# Shaping a minibinder for ribosomal protein bS6

The starting design was a 78-residue, three-helix minibinder set against small ribosomal subunit protein bS6 from a Pseudobdellovibrionaceae bacterium. All structures and binding outcomes described here were computed, not measured.

Target sequence: MATANVNNYESVIILDPTLSEDQQKDFFKKHQATIKEYDGEINHLDTWGQRALANPIKKVHRGTYFHTTFTANSNCVAELERTMLINDSVLRFIHVRLDNRTPIAKHLEQFKEALVESNRRTQEREAKIQAKKAMRKVRKPSVGK

Starting design: QNYYPDYPLILNLLIRRMLQLLDNGDEVPEKQIEEAKEMFEEYKEAVEEDDDDDDDEEAEEIEELMRELRRRLERARQ

Folding the sequences together gives this model.
């Protein structure tokens, strides 16, 4: 058993927002096949839905975000990234090596807690933006021609 | 344009995972370090261009995490 080269990984993948659910499933089916070829297994896969991009990637202003954790030998990430770089449907990908001494479930819990906090802060930012809009509406409109 | 709303979450993830590796005495992949640096610069530029976020607690937290990461990486080189 060649387990000395198996590591835990975490990744964020942003896909073209025009992909259907079936096309997304096909993408991750191939993703899983590669991981299995490299003695790995997907632990979890979730989506955050579509989100706006700060800077357009390939003239696309939105993306569909996925978060996944998996195990694989150390050569898997290089192969995943090689195929993603030439796939026009993949807008961005980030792969992170995880500490093997901490269980994947704990890493996932930490990520979910961070995601909840991120959503809370987004709501607060949106509330500030709406409050500033309300203050601007007290001024005369710029449509005074 | 506004900064990308998920940058603080993704940067937080990247930096904290690298700090965890360093805490255990593990090697941090150079590619992870470069991706964090690149994304941090993109984030800083986006925050600086937004007139409305001078007191953004998220930006301060990410800057502190990045400073801690840089400090730890420098010590690991010694």
């Amino acid at each position: 058993m060649a387990t000395a080269n198996v590591n835990n990984y975490e990744s964020v993948i942003i896909l073209d927002p025009t992909l259907s659910e079936d096309q997304q499933k096909d993408f991750f089916k191939k993703h899983q096949a590669t991981i299995k070829e490299y003695d790995g297994e997907i632990n979890h896969l979730d989506t955050w839905g579509q989100r706006a991009l700060a800077n357009p990637i390939k003239k696309v202003h939105r993306g569909t975000y996925f978060h996944t954790t998996f195990t694989a030998n150390s050569n898997c990430v290089a192969e995943l990234e090689r195929t993603m770089l030439i796939n026009d449907s993949v807008l961005r990908f980030i792969h992170v090596r995880l500490d093997n001494r901490t269980p994947i479930a704990k890493h996932l819990e930490q990520f979910k807690e961070a995601l909840v906090e991120s959503n809370r802060r987004t709501q607060e930012r949106e509330a500030k933006i709406q409050a500033k809009k309300a203050m601007r509406k007290v001024r005369k409109p710029s449509v005074g021609k | 344009q506004n900064y990308y709303p998920d940058y603080p979450l993704i940067l937080n993830l990247l930096i904290r995972r690298m700090l965890q590796l360093l805490d255990n005495g593990d090697e941090v992949p150079e590619k992870q370090i470069e991706e964090a640096k690149e994304m941090f610069e993109e984030y800083k530029e986006a925050v600086e261009e937004d007139d409305d976020d001078d007191d953004d607690e998220e930006a301060e937290e990410i800057e502190e995490l990045m400073r801690e990461l840089r400090r730890r990486l420098e010590r690991a080189r010694q």

Binder helix 1 lay across the target's strands and helices. Its Leu9 sat among target Trp48, Phe111, Ala114, Leu115 and Ser118, and its Arg17 formed a salt bridge with target Glu10. Binder Glu42 in helix 2 and Glu61 in helix 3 paired with target Arg92 and Arg121, respectively.

Every substitution below was made in the binder, and each design was compared with the baseline, the best design up to that point.

## 1. Pro5→Gly + Asp26→Glu

Pro5→Gly + Asp26→Glu was predicted to improve binding and became the baseline. In the loop after helix 1, Asp26 had only grazed target Asp99. The longer glutamate formed a salt bridge with target Arg97 and hydrogen-bonded to Asn100, despite lying near the negative Asp99. Position 5 stayed peripheral, so the added reach seemed the likelier cause, though neither substitution was tested alone.

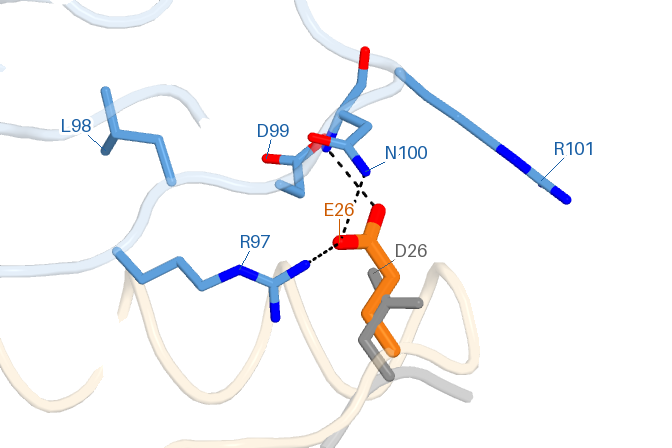
Asp26→Glu beside target Arg97, Asp99 and Asn100, with the old side chain gray, the new one orange and target residues blue. These views use one predicted model apiece and draw its polar contacts as dashes; the description keeps to bonds found in a majority of the models.

## 2. Leu13→Val + Asn24→Ala

Leu13→Val + Asn24→Ala was expected to help, and both were carried forward. Within helix 1, valine kept leucine's contact with target Phe111 but no longer pressed against Glu10, while alanine still rested on target Arg101. Drawing a nonpolar group away from a charged carboxylate may have been favorable.

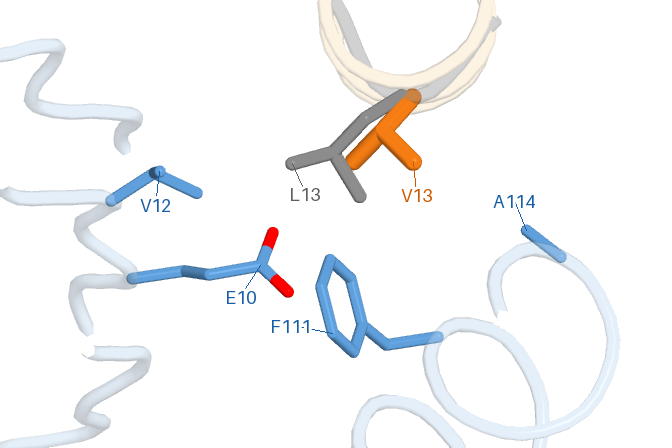
Leu13→Val near target Glu10, Val12 and Phe111.

## 3. Glu26→Asn + Glu61→Ser

Glu26→Asn + Glu61→Ser was predicted to impair binding severely, so the baseline stood. The shorter, neutral side chains gave up salt bridges from the loop to target Arg97 and from helix 3 to target Arg121. Position 26 also lost its hold on target Asn100. These arginines appeared to favor acidic partners with enough reach.

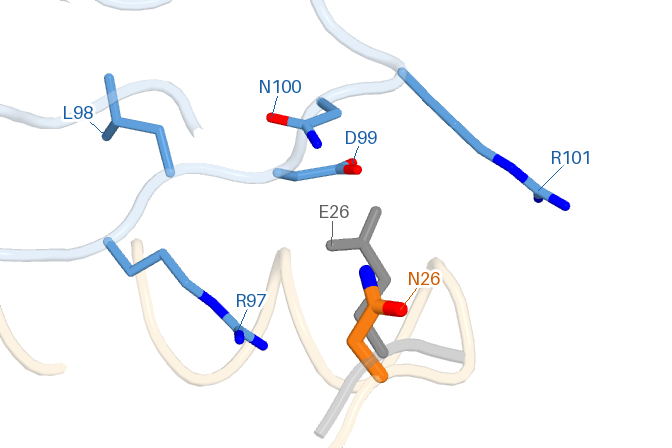
Glu26→Asn near target Arg97, Asp99 and Asn100.

## 4. Asn2→Arg + Leu21→Tyr

Asn2→Arg + Leu21→Tyr was expected to hurt greatly and was dropped. Binder Asn2 had merely brushed target Asn55, whereas Leu21 in helix 1 had nestled against target Arg97 and Asp99. The variant could not be placed reliably, so crowding by the tyrosine ring remained a conjecture.

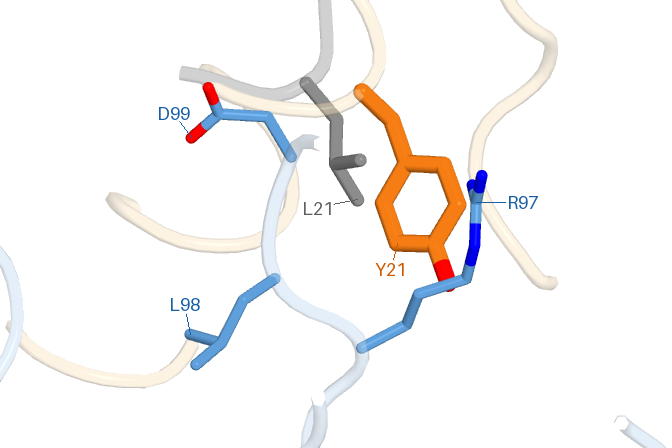
Leu21→Tyr, overlaid on the earlier design's pose, with target Arg97, Leu98 and Asp99.

## 5. Asp6→Glu + Tyr7→Asn

Asp6→Glu + Tyr7→Asn left predicted binding about the same and was not kept. Just before helix 1, position 6 retained its hydrogen bond to target Tyr65 but lost its salt bridge to Arg51. Position 7 lost its hydrogen bond to target Arg92. Either those links mattered little, or a new contact between binder Leu9 and target Trp48 compensated.

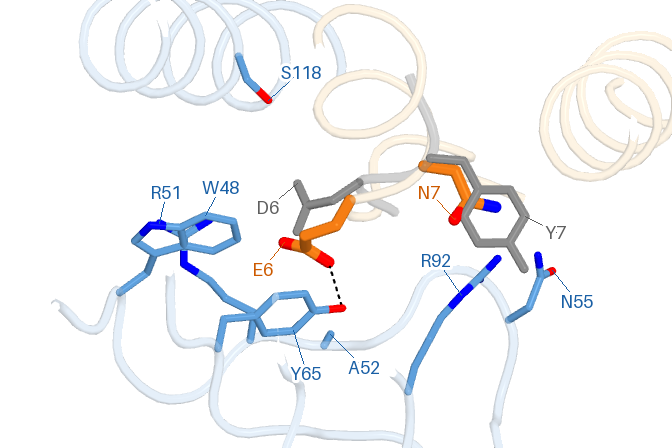
Asp6→Glu + Tyr7→Asn among target Arg51, Tyr65 and Arg92.

## 6. Asp6→Pro + Asp51→Glu

Asp6→Pro + Asp51→Glu was predicted to improve binding, giving a new baseline. Proline traded aspartate's salt bridge and hydrogen bond for packing against target Trp48, Arg51 and Tyr65. Nearby, binder Tyr4 gained a hydrogen bond to target Arg125, and binder Leu9 reached Trp48. Binder position 51 had no lasting contact in either form, suggesting that the benefit came from a rigid, nonpolar ring meeting an aromatic patch.

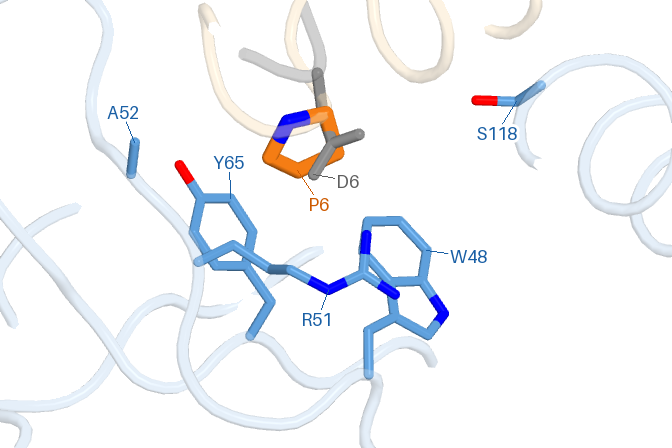
Asp6→Pro beside target Trp48, Arg51 and Tyr65.

## 7. Gln20→Val + Asp52→Lys

Gln20→Val + Asp52→Lys was expected to hurt and was set aside. In helix 1, valine touched target Asp99 but could not replace glutamine's hydrogen bond to Gln110, and binder Glu26 lost its bond to the target's Asn100 backbone. Loop position 52 lost its faint contact with target Ile129 and Lys132, perhaps through repulsion between the lysines.

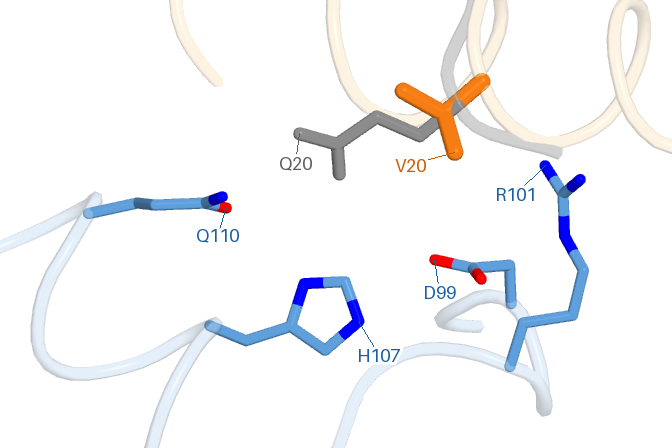
Gln20→Val near target Asp99 and Gln110.

## 8. Leu9→Arg + Arg17→Tyr

Leu9→Arg + Arg17→Tyr was predicted to impair binding sharply and was discarded. No dependable arrangement of the complex emerged, leaving only the old helix 1 contacts as clues. Arginine probably fitted poorly in the largely nonpolar pocket around binder Leu9. Tyrosine could not reproduce Arg17's salt bridge to target Glu10 and may also have disrupted its hydrogen bonds to target His107 and Gln110.

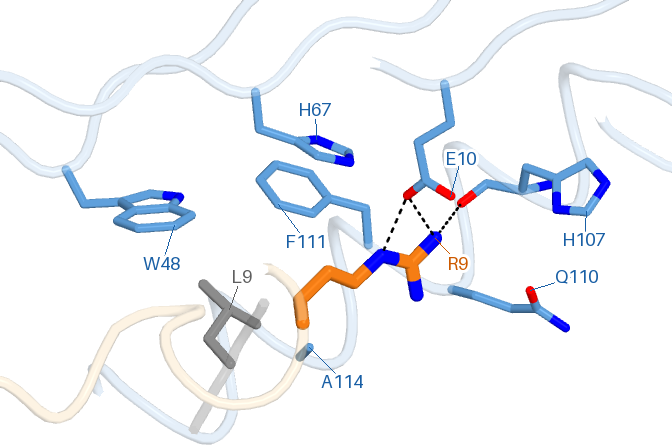
Leu9→Arg with target Trp48, Phe111 and Ala114.

## 9. Gln1→Ser + Met39→Leu

Gln1→Ser + Met39→Leu was expected to make little difference, and the baseline stayed. Leucine covered target Arg92 and Ile94 as methionine had, so this helix 2 site appeared to accept either nonpolar side chain. The binder's first residue lost only a glancing contact with target Ile129.

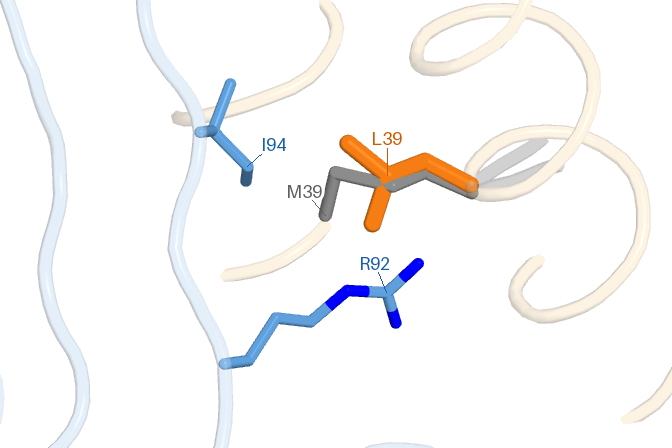
Met39→Leu beside target Arg92 and Ile94.

## 10. Asn2→Trp + Glu61→Trp

Asn2→Trp + Glu61→Trp was predicted to impair binding and was not adopted. The rings at positions 2 and 61 lay against target Arg125 and Arg121, respectively, but the salt bridge to Arg121 disappeared. Aromatic packing apparently did not repay the lost charge pairing.

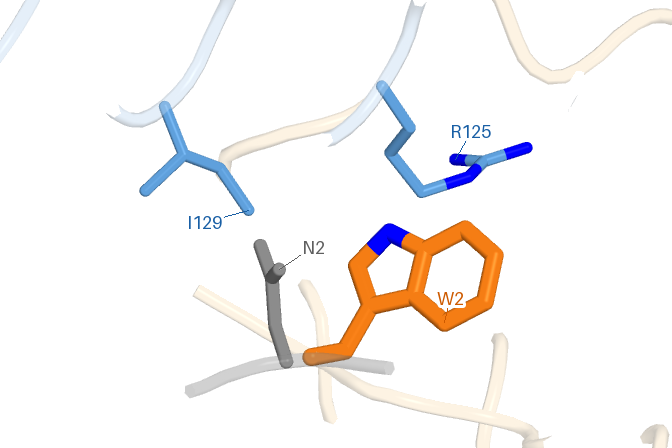
Asn2→Trp near target Arg125 and Ile129.

## 11. Ala24→His + Asp54→Glu

Ala24→His + Asp54→Glu was expected to hurt, leaving the baseline in place. At the end of helix 1, histidine added a hydrogen bond to target Asp99, but binder Glu26 lost contacts with target Asp99 and Asn100, possibly through crowding. In the binder's acidic loop, position 54 lost its salt bridge to target Lys132 despite keeping its charge.

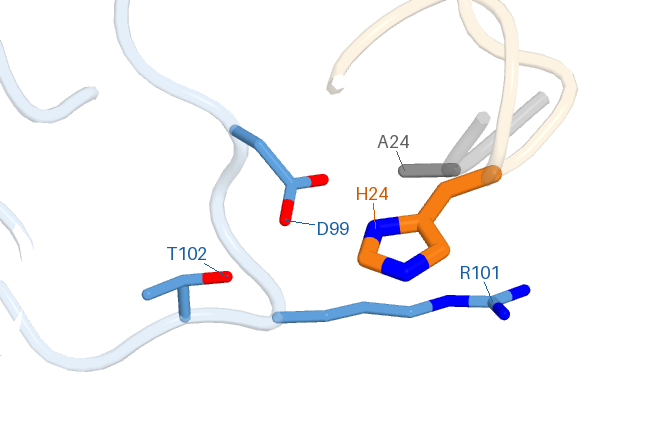
Ala24→His beside target Asp99 and Arg101.

## 12. Arg17→Lys + Asp50→Pro

Arg17→Lys + Asp50→Pro was predicted to impair binding, and neither was retained. Lysine preserved the salt bridge to target Glu10 and hydrogen bonds to His107 and Gln110, but no longer packed against His107. Arginine's flat guanidinium group may have fitted better. Alternatively, proline may have altered the binder's loop, although position 50 had no stable target contact before or after.

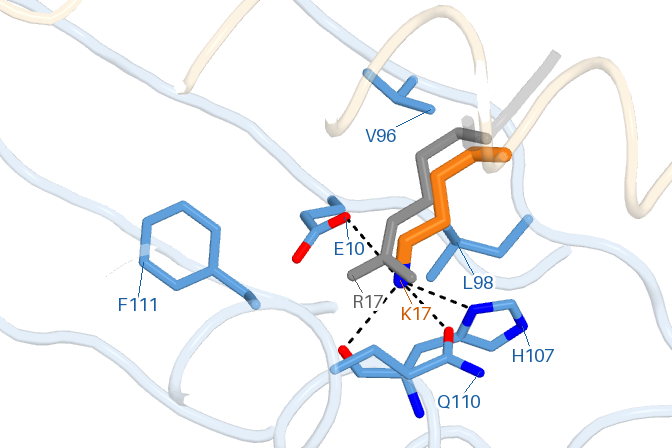
Arg17→Lys among target Glu10, His107 and Gln110.

## 13. Leu9→Met + Asp23→Pro

Leu9→Met + Asp23→Pro was expected to hurt badly and was rejected. Methionine touched the same target residues as leucine, while position 23 lost its backbone hydrogen bond to target Arg101, and neighboring binder Ala24 also left that arginine. Proline lacks the amide hydrogen that stabilizes a helix, so distortion of helix 1 seemed the likelier cause.

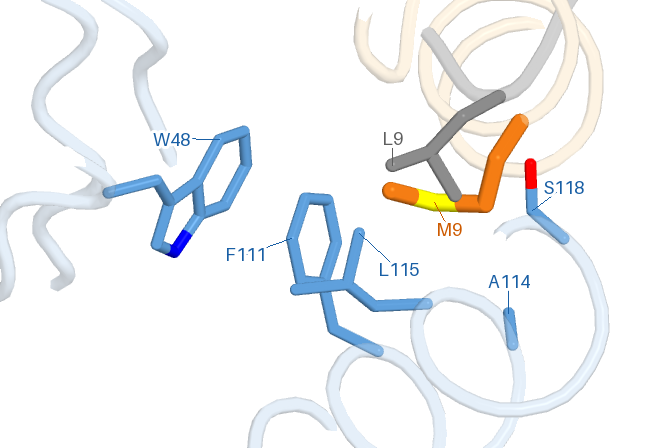
Leu9→Met among target Trp48, Phe111 and Leu115.

## 14. Asn2→Leu + Leu21→Glu

Asn2→Leu + Leu21→Glu was predicted to impair binding greatly, so the baseline held. Position 2 stayed at the fringe of the interface. Position 21 lost its packing against target Arg97 and Asp99, plausibly because Asp99 repelled the new carboxylate. Binder Gln20 also lost its hydrogen bond to target Gln110.

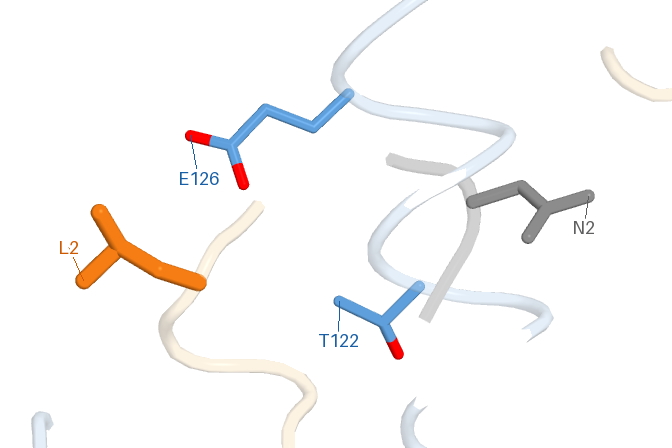
Asn2→Leu near target Thr122 and Glu126, with the old binder overlaid on the new pose.

## 15. Gln32→Trp + Glu58→Tyr

Gln32→Trp + Glu58→Tyr was expected to hurt severely and went no further. In helix 2, glutamine had touched target Val96 and hydrogen-bonded to the Arg97 backbone; tryptophan did neither. In helix 3, tyrosine met target Ala114 in place of glutamate's salt bridge to Arg121. The binder shifted, perhaps to accommodate the larger rings.

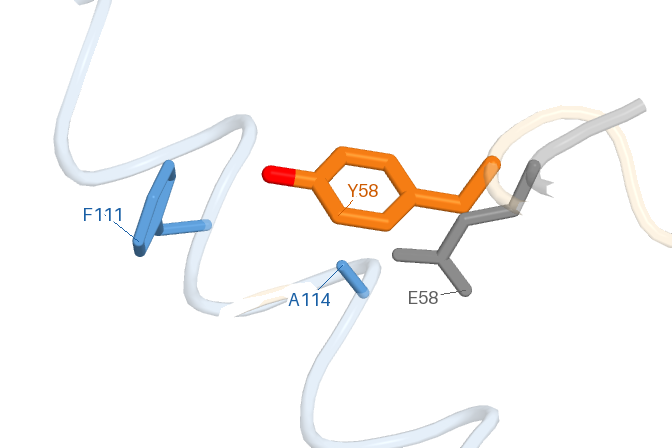
Glu58→Tyr near target Phe111 and Ala114, with the old binder overlaid on the new pose.

## 16. Leu21→Asp + Glu58→Asp

Leu21→Asp + Glu58→Asp was predicted to impair binding strongly and was not kept. Like glutamate, aspartate at position 21 lost contact with target Arg97 and Asp99. At position 58, the charge remained but the salt bridge to target Arg121 did not, perhaps for lack of reach. The binder again moved on the target.

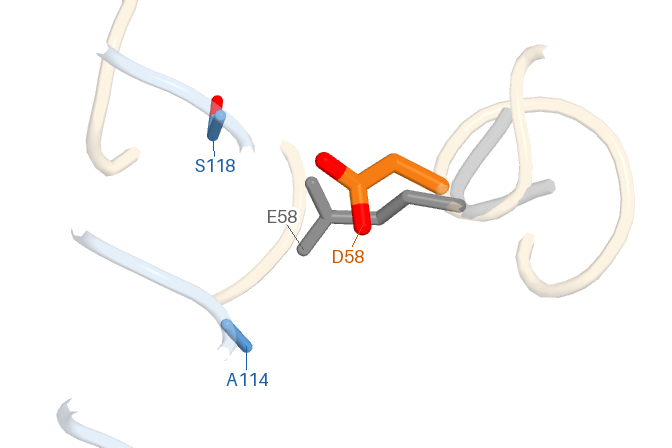
Glu58→Asp near target Ala114 and Ser118, with the old binder overlaid on the new pose.

## The resulting binder

Design 6 was the best overall, with predicted binding far better than at the start and a confidently modelled interface. It carried Pro5→Gly + Asp6→Pro + Leu13→Val + Asn24→Ala + Asp26→Glu + Asp51→Glu.

Final design: QNYYGPYPLILNVLIRRMLQLLDAGEEVPEKQIEEAKEMFEEYKEAVEEDEDDDDDEEAEEIEELMRELRRRLERARQ

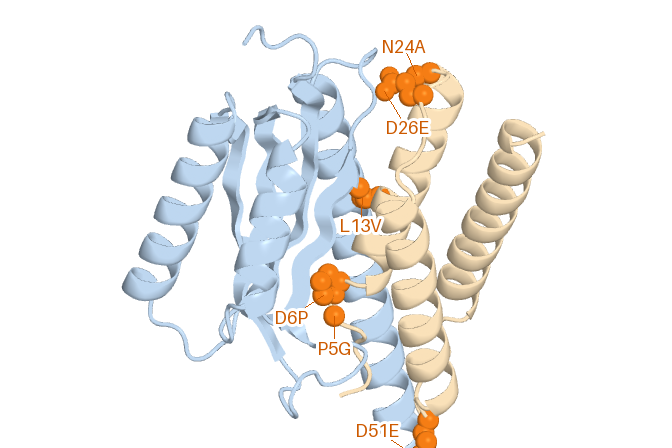
The final complex, with the target pale blue, the binder pale orange and side chains that differ from the start as orange spheres.

## What this target wanted

Because substitutions came in pairs, preferences at single positions remained inferences. Along binder helix 1, the predictions favored Leu9 in the pocket by target Trp48 and Phe111, Arg17 against target Glu10 and His107, Gln20 bonded to target Gln110, and Leu21 against target Arg97 and Asp99. They also favored compact nonpolar side chains at binder positions 6, 13 and 24.

Around this core, they favored glutamate's charge and length at binder position 26, facing target Arg97, and at 58 and 61, facing target Arg121. In helix 2, Gln32 supplied a hydrogen bond to the target's backbone, and position 39 accepted methionine or leucine.

The predictions disfavored designs that put a charge at binder position 9, an acid or aromatic ring at 21, proline at 23 or bulky rings at 24 and 32, as well as those that replaced Arg17 or shortened or neutralized the glutamates at 26, 58 and 61.